User: How can a binder cover a site where exposed leucines sit among glutamates and small polar side chains, without burying polar groups that have no partner? The target is mouse thiosulfate sulfurtransferase/rhodanese-like domain-containing protein 3.

Target: MLARLVLGTSGRAALGSVEPALGGLKSIWRCSQAFCSTPKGVTYRELKSLLNSKDIMLIDVRNTLEILEQGKIPGSINIPLDEVGEALQMNPVDFKEKYCQVKPSKSDRLVFSCLAGVRSKKAMDTAISLGFNSAQHYAGGWKEWVTYEISEEKQES

Starting minibinder: SRQEMERLMNQLRAEILRKMRRAQRAGRKYRMSKKQRRALRRVLRRAKRMGVSPKLISFYELFLLGQ

In silico complex, binder last:
């Protein structure tokens, strides 16, 4: 006689009835917010996974000389921060000529990176203002990338 | 890789040429900072070791001489 009872109680946690005040407009707002497609930042592990599956375009907004001196995240393309606004508005032929990549569509997932996250946030905000609503940034930047990659390399050598 | 290095060096070359043209229109010379010139010299030494195109190396050597 017994046993069965226990599970009935846990169903209470799924009772989302705590939002009766979300009528009408609030329901529409909550629905829109719930399906906001882009968290603003990505972590190192998320970025590595996305690069491996080739699900993003990673845009490094450091100066080109910084990348030449310091190194680059594999698979990234370089569009210096002061060029981002113009680059995302130029026609596809000119974009490919200048950056050697197909210009992204507004539906493409763009991830911006820089040294430490400040410039990449600015670039992300610029892209969103131009209609690239899936834009994100890698806040850890090149500094964090190098740190984690060195740690993984020590593990294997 | 050498190919990635050359691609980025070609991109930087284009940036430098644009900045030089802009400065020339304003009646000025485009100048890199002392820190930037040191970084570029290190890059150039590495590019030579990697076997980057002699034409590209020559562009940068001439550019640095004019700085």
């Amino acid at each position: 006689m017994l046993a069965r009872l226990v599970l009935g109680t846990s169903g209470r946690a799924a009772l989302g009835s705590v939002e009766p005040a979300l009528g009408g407009l609030k329901s529409i707002w909550r629905c829109s917010q719930a399906f906001c497609s882009t968290p603003k930042g990505v972590t190192y592990r998320e970025l590595k996974s996305l690069l491996n599956s080739k699900d993003i375009m990673l845009i490094d907004v450091r100066n080109t000389l910084e990348i030449l001196e310091q190194g680059k995240i594999p698979g990234s393309i370089n569009i210096p921060l002061d060029e981002v606004g113009e680059a995302l508005q130029m026609n596809p032929v000119d974009f490919k000529e200048k950056y050697c990549q197909v210009k992204p569509s507004k539906s493409d997932r763009l991830v911006f990176s820089c040294l430490a996250g400040v410039r990449s946030k600015k670039a992300m905000d610029t892209a969103i203002s131009l209609g690239f609503n899936s834009a994100q940034h890698y806040a850890g930047g090149w500094k964090e990338w190098v740190t984690y990659e060195i740690s993984e390399e020590k593990q294997e050598s | 890789s050498r190919q990635e290095m050359e691609r980025l060096m070609n991109q930087l070359r284009a940036e430098i040429l644009r900045k030089m043209r802009r400065a020339q229109r304003a009646g000025r010379k485009y100048r890199m900072s002392k820190k930037q010139r040191r970084a570029l010299r290190r890059v150039l030494r590495r590019a030579k070791r990697m076997g980057v195109s002699p034409k590209l190396i020559s562009f940068y050597e001439l550019f640095l001489l004019g700085q």

Model: All structures and binding effects here are model predictions, and experiments could show something else. The binder's first two helices lie across target L65 and L68, with polar contacts to target T64, E69, N78 and E83 around them. Each trial is compared with the parent, the best design so far.

User: What does K to R at binder position 35 do?

Model: K35, in helix 2, has no stable target contact. The replacement is predicted to be harmless, with no gain, so the parent stays. R35 finds no partner either, although the binder docks differently.

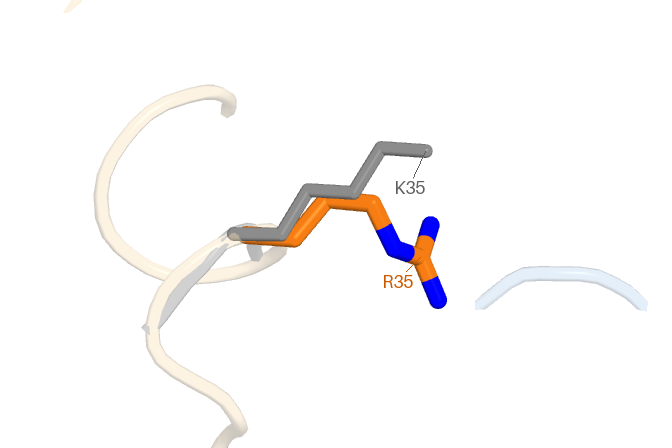
K to R at position 35, with the old binder overlaid on the new pose, the old side chain gray and the new orange; target residues, blue in close-ups, are too distant to appear. Each close-up shows one of several predicted models, with close polar atoms joined by dashes; a bond that most other predictions lack is treated as absent in the text.

User: What about M to V at position 9 with L to F at position 40?

Model: M9 in helix 1 rests on target L68, and L40 in helix 2 on target L65. The pair brings a large predicted loss and is dropped. No reliable docking arrangement emerges. Phenylalanine may crowd the interface, but this trial cannot separate the two replacements.

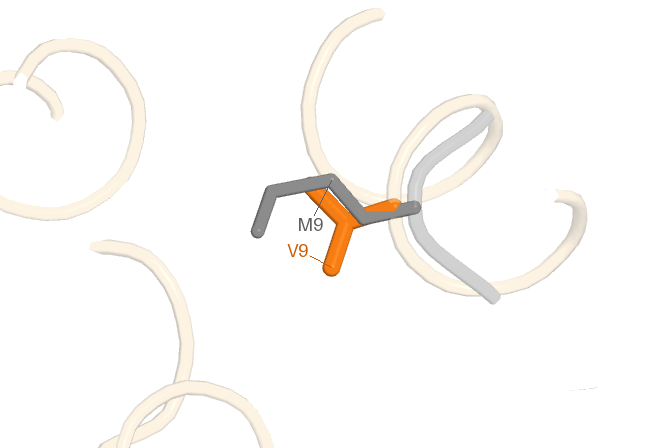
M to V at position 9, with the old binder overlaid on the new pose and no target residue nearby.

User: And L to F at position 8?

Model: L8, in helix 1, lies against target L68. Predicted affinity probably decreases, so leucine stays. F8 has no lasting contact, and the binder shifts, bringing its own L65 against target Y99. The ring may fit poorly where leucine sat.

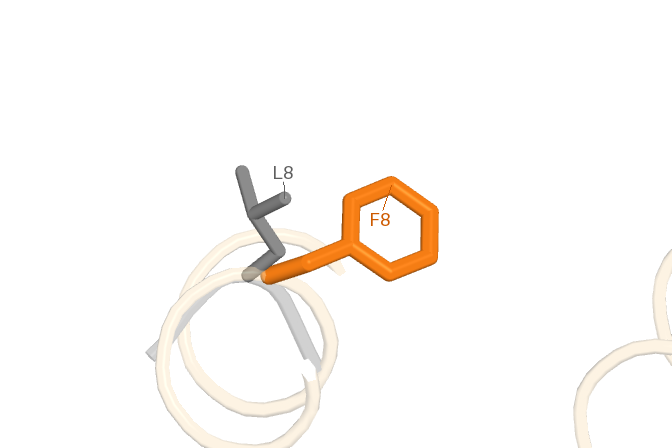
L to F at position 8, with the old binder overlaid on the new pose and no target residue nearby.

User: R to Y at position 42?

Model: R42, in helix 2, forms a salt bridge with target E69. Tyrosine is predicted to impair binding and is not kept. It holds no target contact and the binder docks differently, plausibly because a neutral ring cannot replace the charge pair.

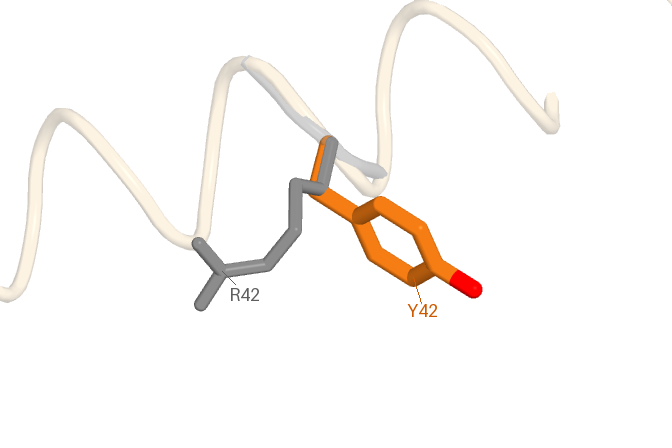
R to Y at position 42, with the old binder overlaid on the new pose and no target residue nearby.

User: What happens with M to V at position 9, Q to T at position 11 and R to Y at position 18?

Model: All lie in helix 1. M9 touches target L68, Q11 hydrogen-bonds to target T64 and N78, and R18 pairs with target E83 while sitting near target K98. The set is predicted to improve binding and becomes the parent. V9 still touches L68, T11 rests on T64 without those hydrogen bonds, and Y18 has no stable contact. Relief of repulsion from K98 may contribute, but no single replacement can take the credit.

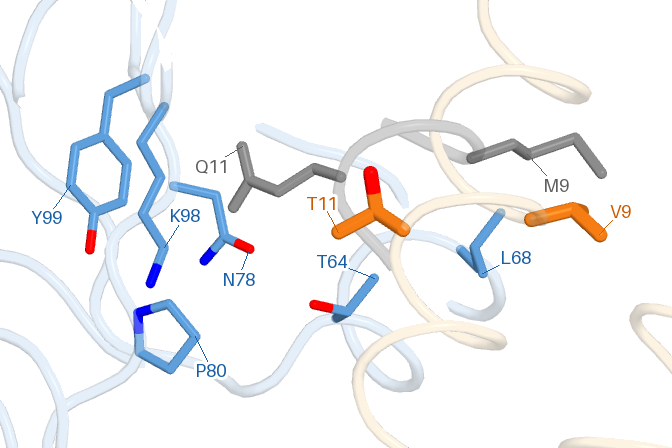
Q to T at position 11 and M to V at position 9, with target T64, L68, N78, P80, K98 and Y99.

User: R to K at position 49 with S to F at position 53?

Model: Neither R49 in helix 2 nor S53 in the following loop engages the target. Predicted affinity is about the same, and the parent stays. The new side chains also lack contacts, which likely explains it.

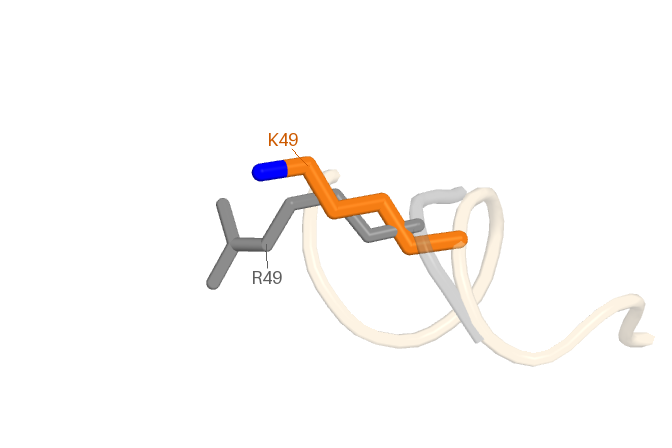
R to K at position 49, with no target residue nearby.

User: E to T at position 4 with T to Q at position 11?

Model: In helix 1, E4 grazes target K72 and T11 rests on target T64. The pair gives a predicted gain and is carried forward. T4 settles against K72, while Q11 regains hydrogen bonds to T64 and to target N78, including its backbone. The longer amide probably reaches partners that threonine cannot, though either replacement could be responsible.

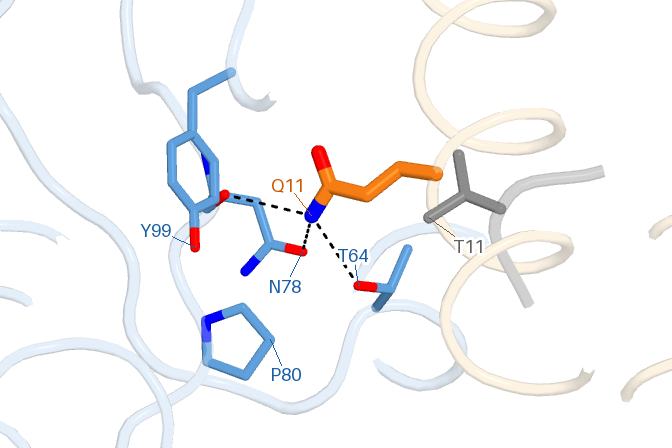
T to Q at position 11, with target T64, N78, P80 and Y99.

User: L to M at position 40?

Model: L40 sits against target L65. Methionine is predicted to be harmless but no better, so leucine remains. M40 only brushes L65, binder M5 gains contact with target L68, and binder E15 is no longer close to target E83. These changes may offset one another.

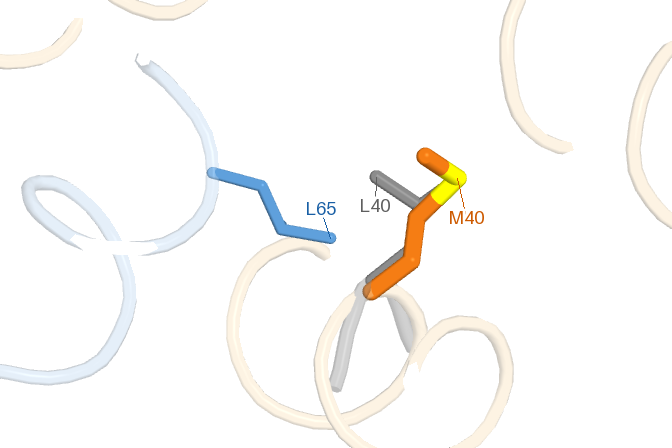
L to M at position 40, with target L65.

User: V to M at position 9?

Model: V9 touches target L68. Predicted affinity increases, making this the parent. M9 touches the same leucine, and its longer, flexible chain may fit around it better.

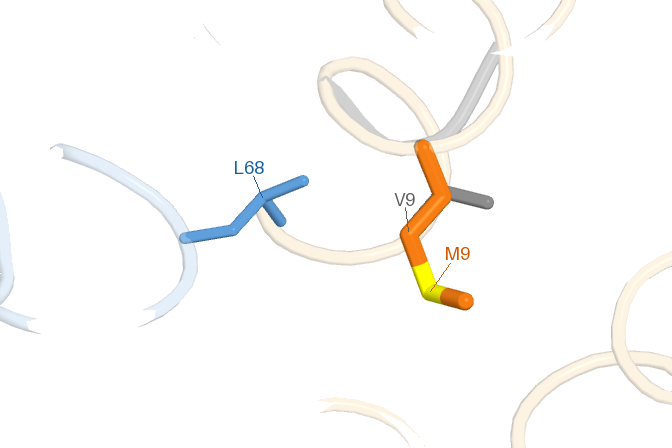
V to M at position 9, with target L68.

User: E to Q at position 15 with G to Q at position 66?

Model: E15, in helix 1, hydrogen-bonds to target T64 near the like charge of target E83. G66, in helix 3, has no stable contact. Predicted binding is essentially unchanged, and neither replacement is kept. Q15 holds the T64 bond without the charge, Q66 finds no partner, and binder Q11 loses its bond to T64. Gains and losses may cancel.

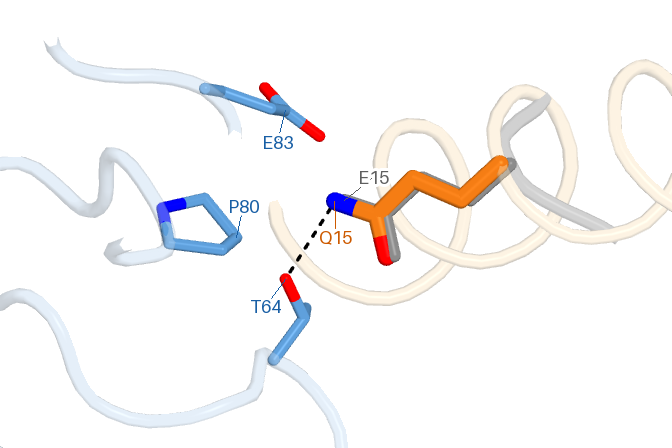
E to Q at position 15, with target T64, P80 and E83.

User: R to E at position 22 with A to R at position 26?

Model: Both sit in helix 1 without lasting target contacts. The pair is predicted to be neutral, leaving the parent in place. E22 and R26 likewise engage nothing, so their charges probably matter little to the target.

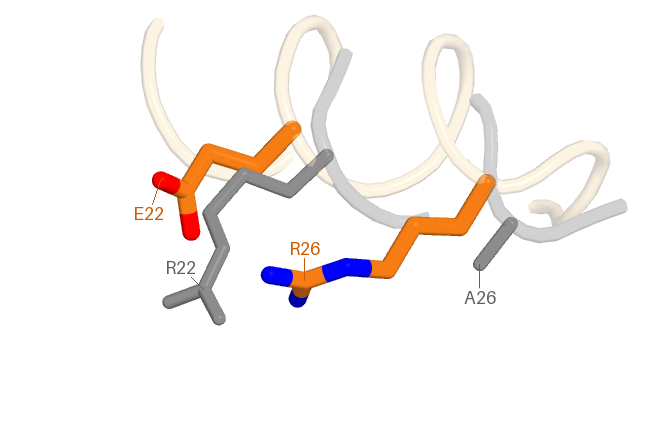
R to E at position 22 and A to R at position 26, with no target residue nearby.

User: Q to L at position 11?

Model: Q11 hydrogen-bonds to target T64 and N78. Leucine is predicted to be harmful and is dropped. It touches both, plus target K98, but its side chain cannot hydrogen-bond, which likely explains the loss. Binder E15 also loses its T64 bond and its closeness to target E83, while binder S1 and T4 meet leucines near the target's N terminus.

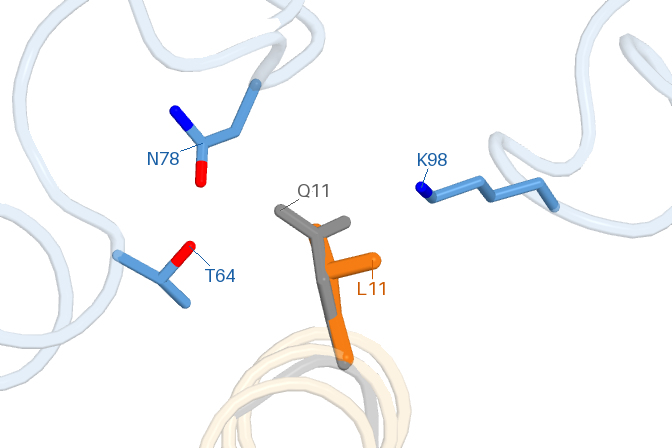
Q to L at position 11, with the old binder overlaid on the new pose and target T64, N78 and K98.

User: E to Q at position 15 alone?

Model: E15 bonds to target T64 close to target E83. This replacement is predicted to be helpful and enters the parent. Q15 keeps that bond, although binder Q11 loses its own to T64. The neutral amide probably relieves repulsion from E83. The contacts do not explain why no gain appears when G66 is replaced too.

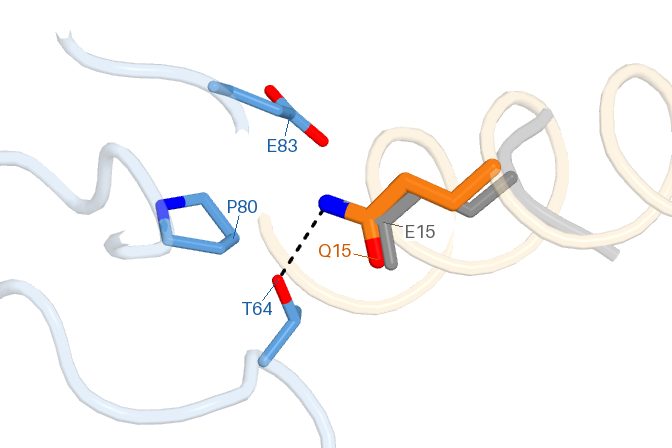
E to Q at position 15, with target T64, P80 and E83.

User: L to I at position 8 with A to Y at position 39?

Model: In this parent, L8 touches target T64 and L68, and A39 in helix 2 touches target L65. Predicted affinity decreases sharply, so the parent stays. I8 meets target L68 and K72, and Y39 meets target L65 and E69. Binder T4 loses K72, binder L12 loses L65, and binder Q11 loses a hydrogen bond to target N78. Isoleucine's branching or tyrosine's bulk may displace the helices.

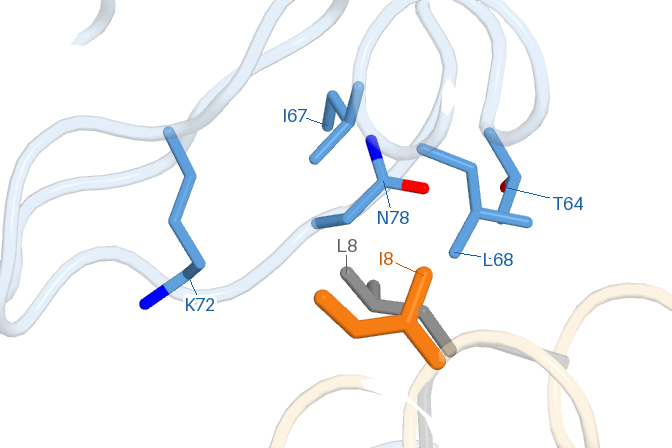
L to I at position 8, with target T64, I67, L68, K72 and N78.

User: R to S at position 7?

Model: R7, in helix 1, only skims target C100. Serine is predicted to be harmless, without a gain, and is not adopted. It has no stable contact, suggesting that the original touch contributes little.

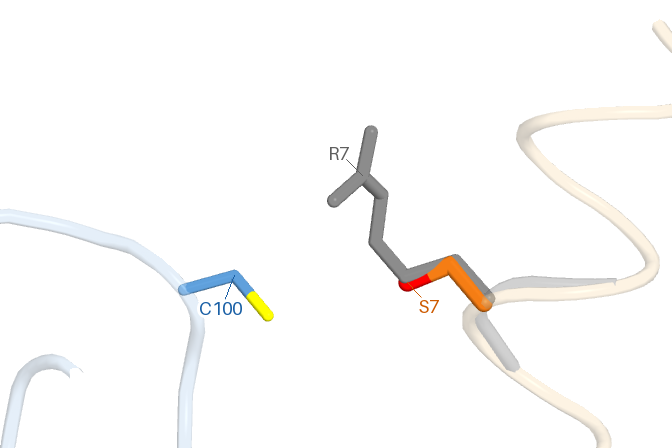
R to S at position 7, with target C100.

User: L to H at position 12?

Model: L12, in helix 1, lies against target T64, L65 and L68. Predicted affinity holds about level, and leucine stays. H12 keeps those contacts, while binder Q15 gains a hydrogen bond to target E83 and binder R46 gains one to the backbone of target E69. These may compensate for a less hydrophobic side chain.

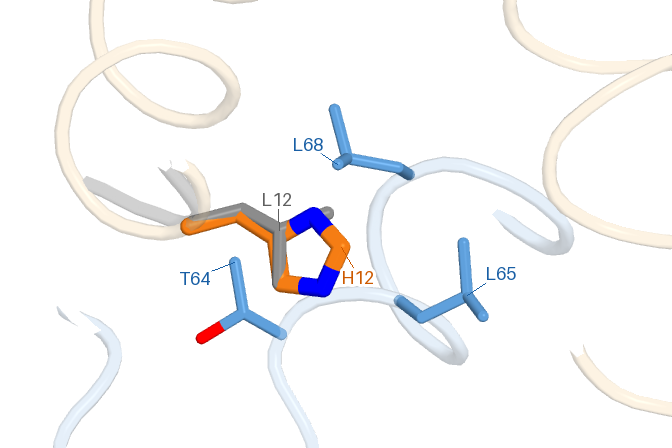
L to H at position 12, with target T64, L65 and L68.

User: Which design is best overall?

Model: It carries E to T at position 4, E to Q at position 15 and R to Y at position 18, with M9 and Q11 restored. It shows a large predicted gain over the start, and its interface is modelled with confidence.

Final design: SRQTMERLMNQLRAQILYKMRRAQRAGRKYRMSKKQRRALRRVLRRAKRMGVSPKLISFYELFLLGQ

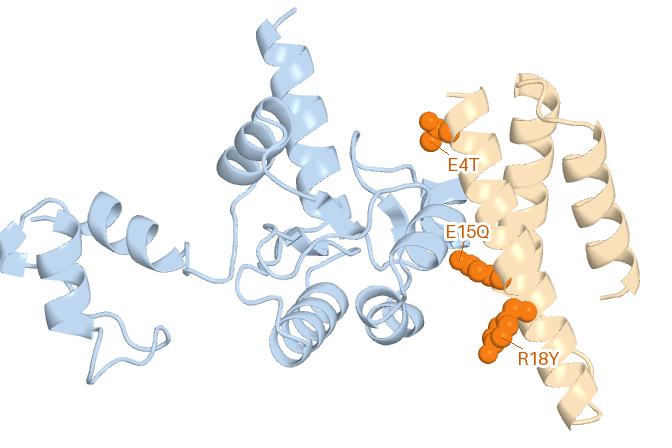
The final complex, with the target pale blue, the binder pale orange and side chains that differ from the start as orange spheres.

User: What does this target want from a binder?

Model: The predictions favor nonpolar cover for target L65 and L68, supplied by binder L8, M9, L12, A39, L40 and V43, with Q36 alongside. Methionine is preferred to valine at position 9, while histidine at 12 and methionine at 40 are tolerated.

Around that patch, they favor matched polar groups on the binder: an amide at 11 for target N78, a neutral amide at 15 for target T64, and arginine at 42 for target E69. Binder R46 bonds to the backbone of target L68, and binder T4 rests on target K72.

They argue against leucine at 11, a negative charge at 15, tyrosine at 42 and probably phenylalanine at 8. Aromatic rings at 39 or 40 also deserve caution, although each appears only alongside another replacement.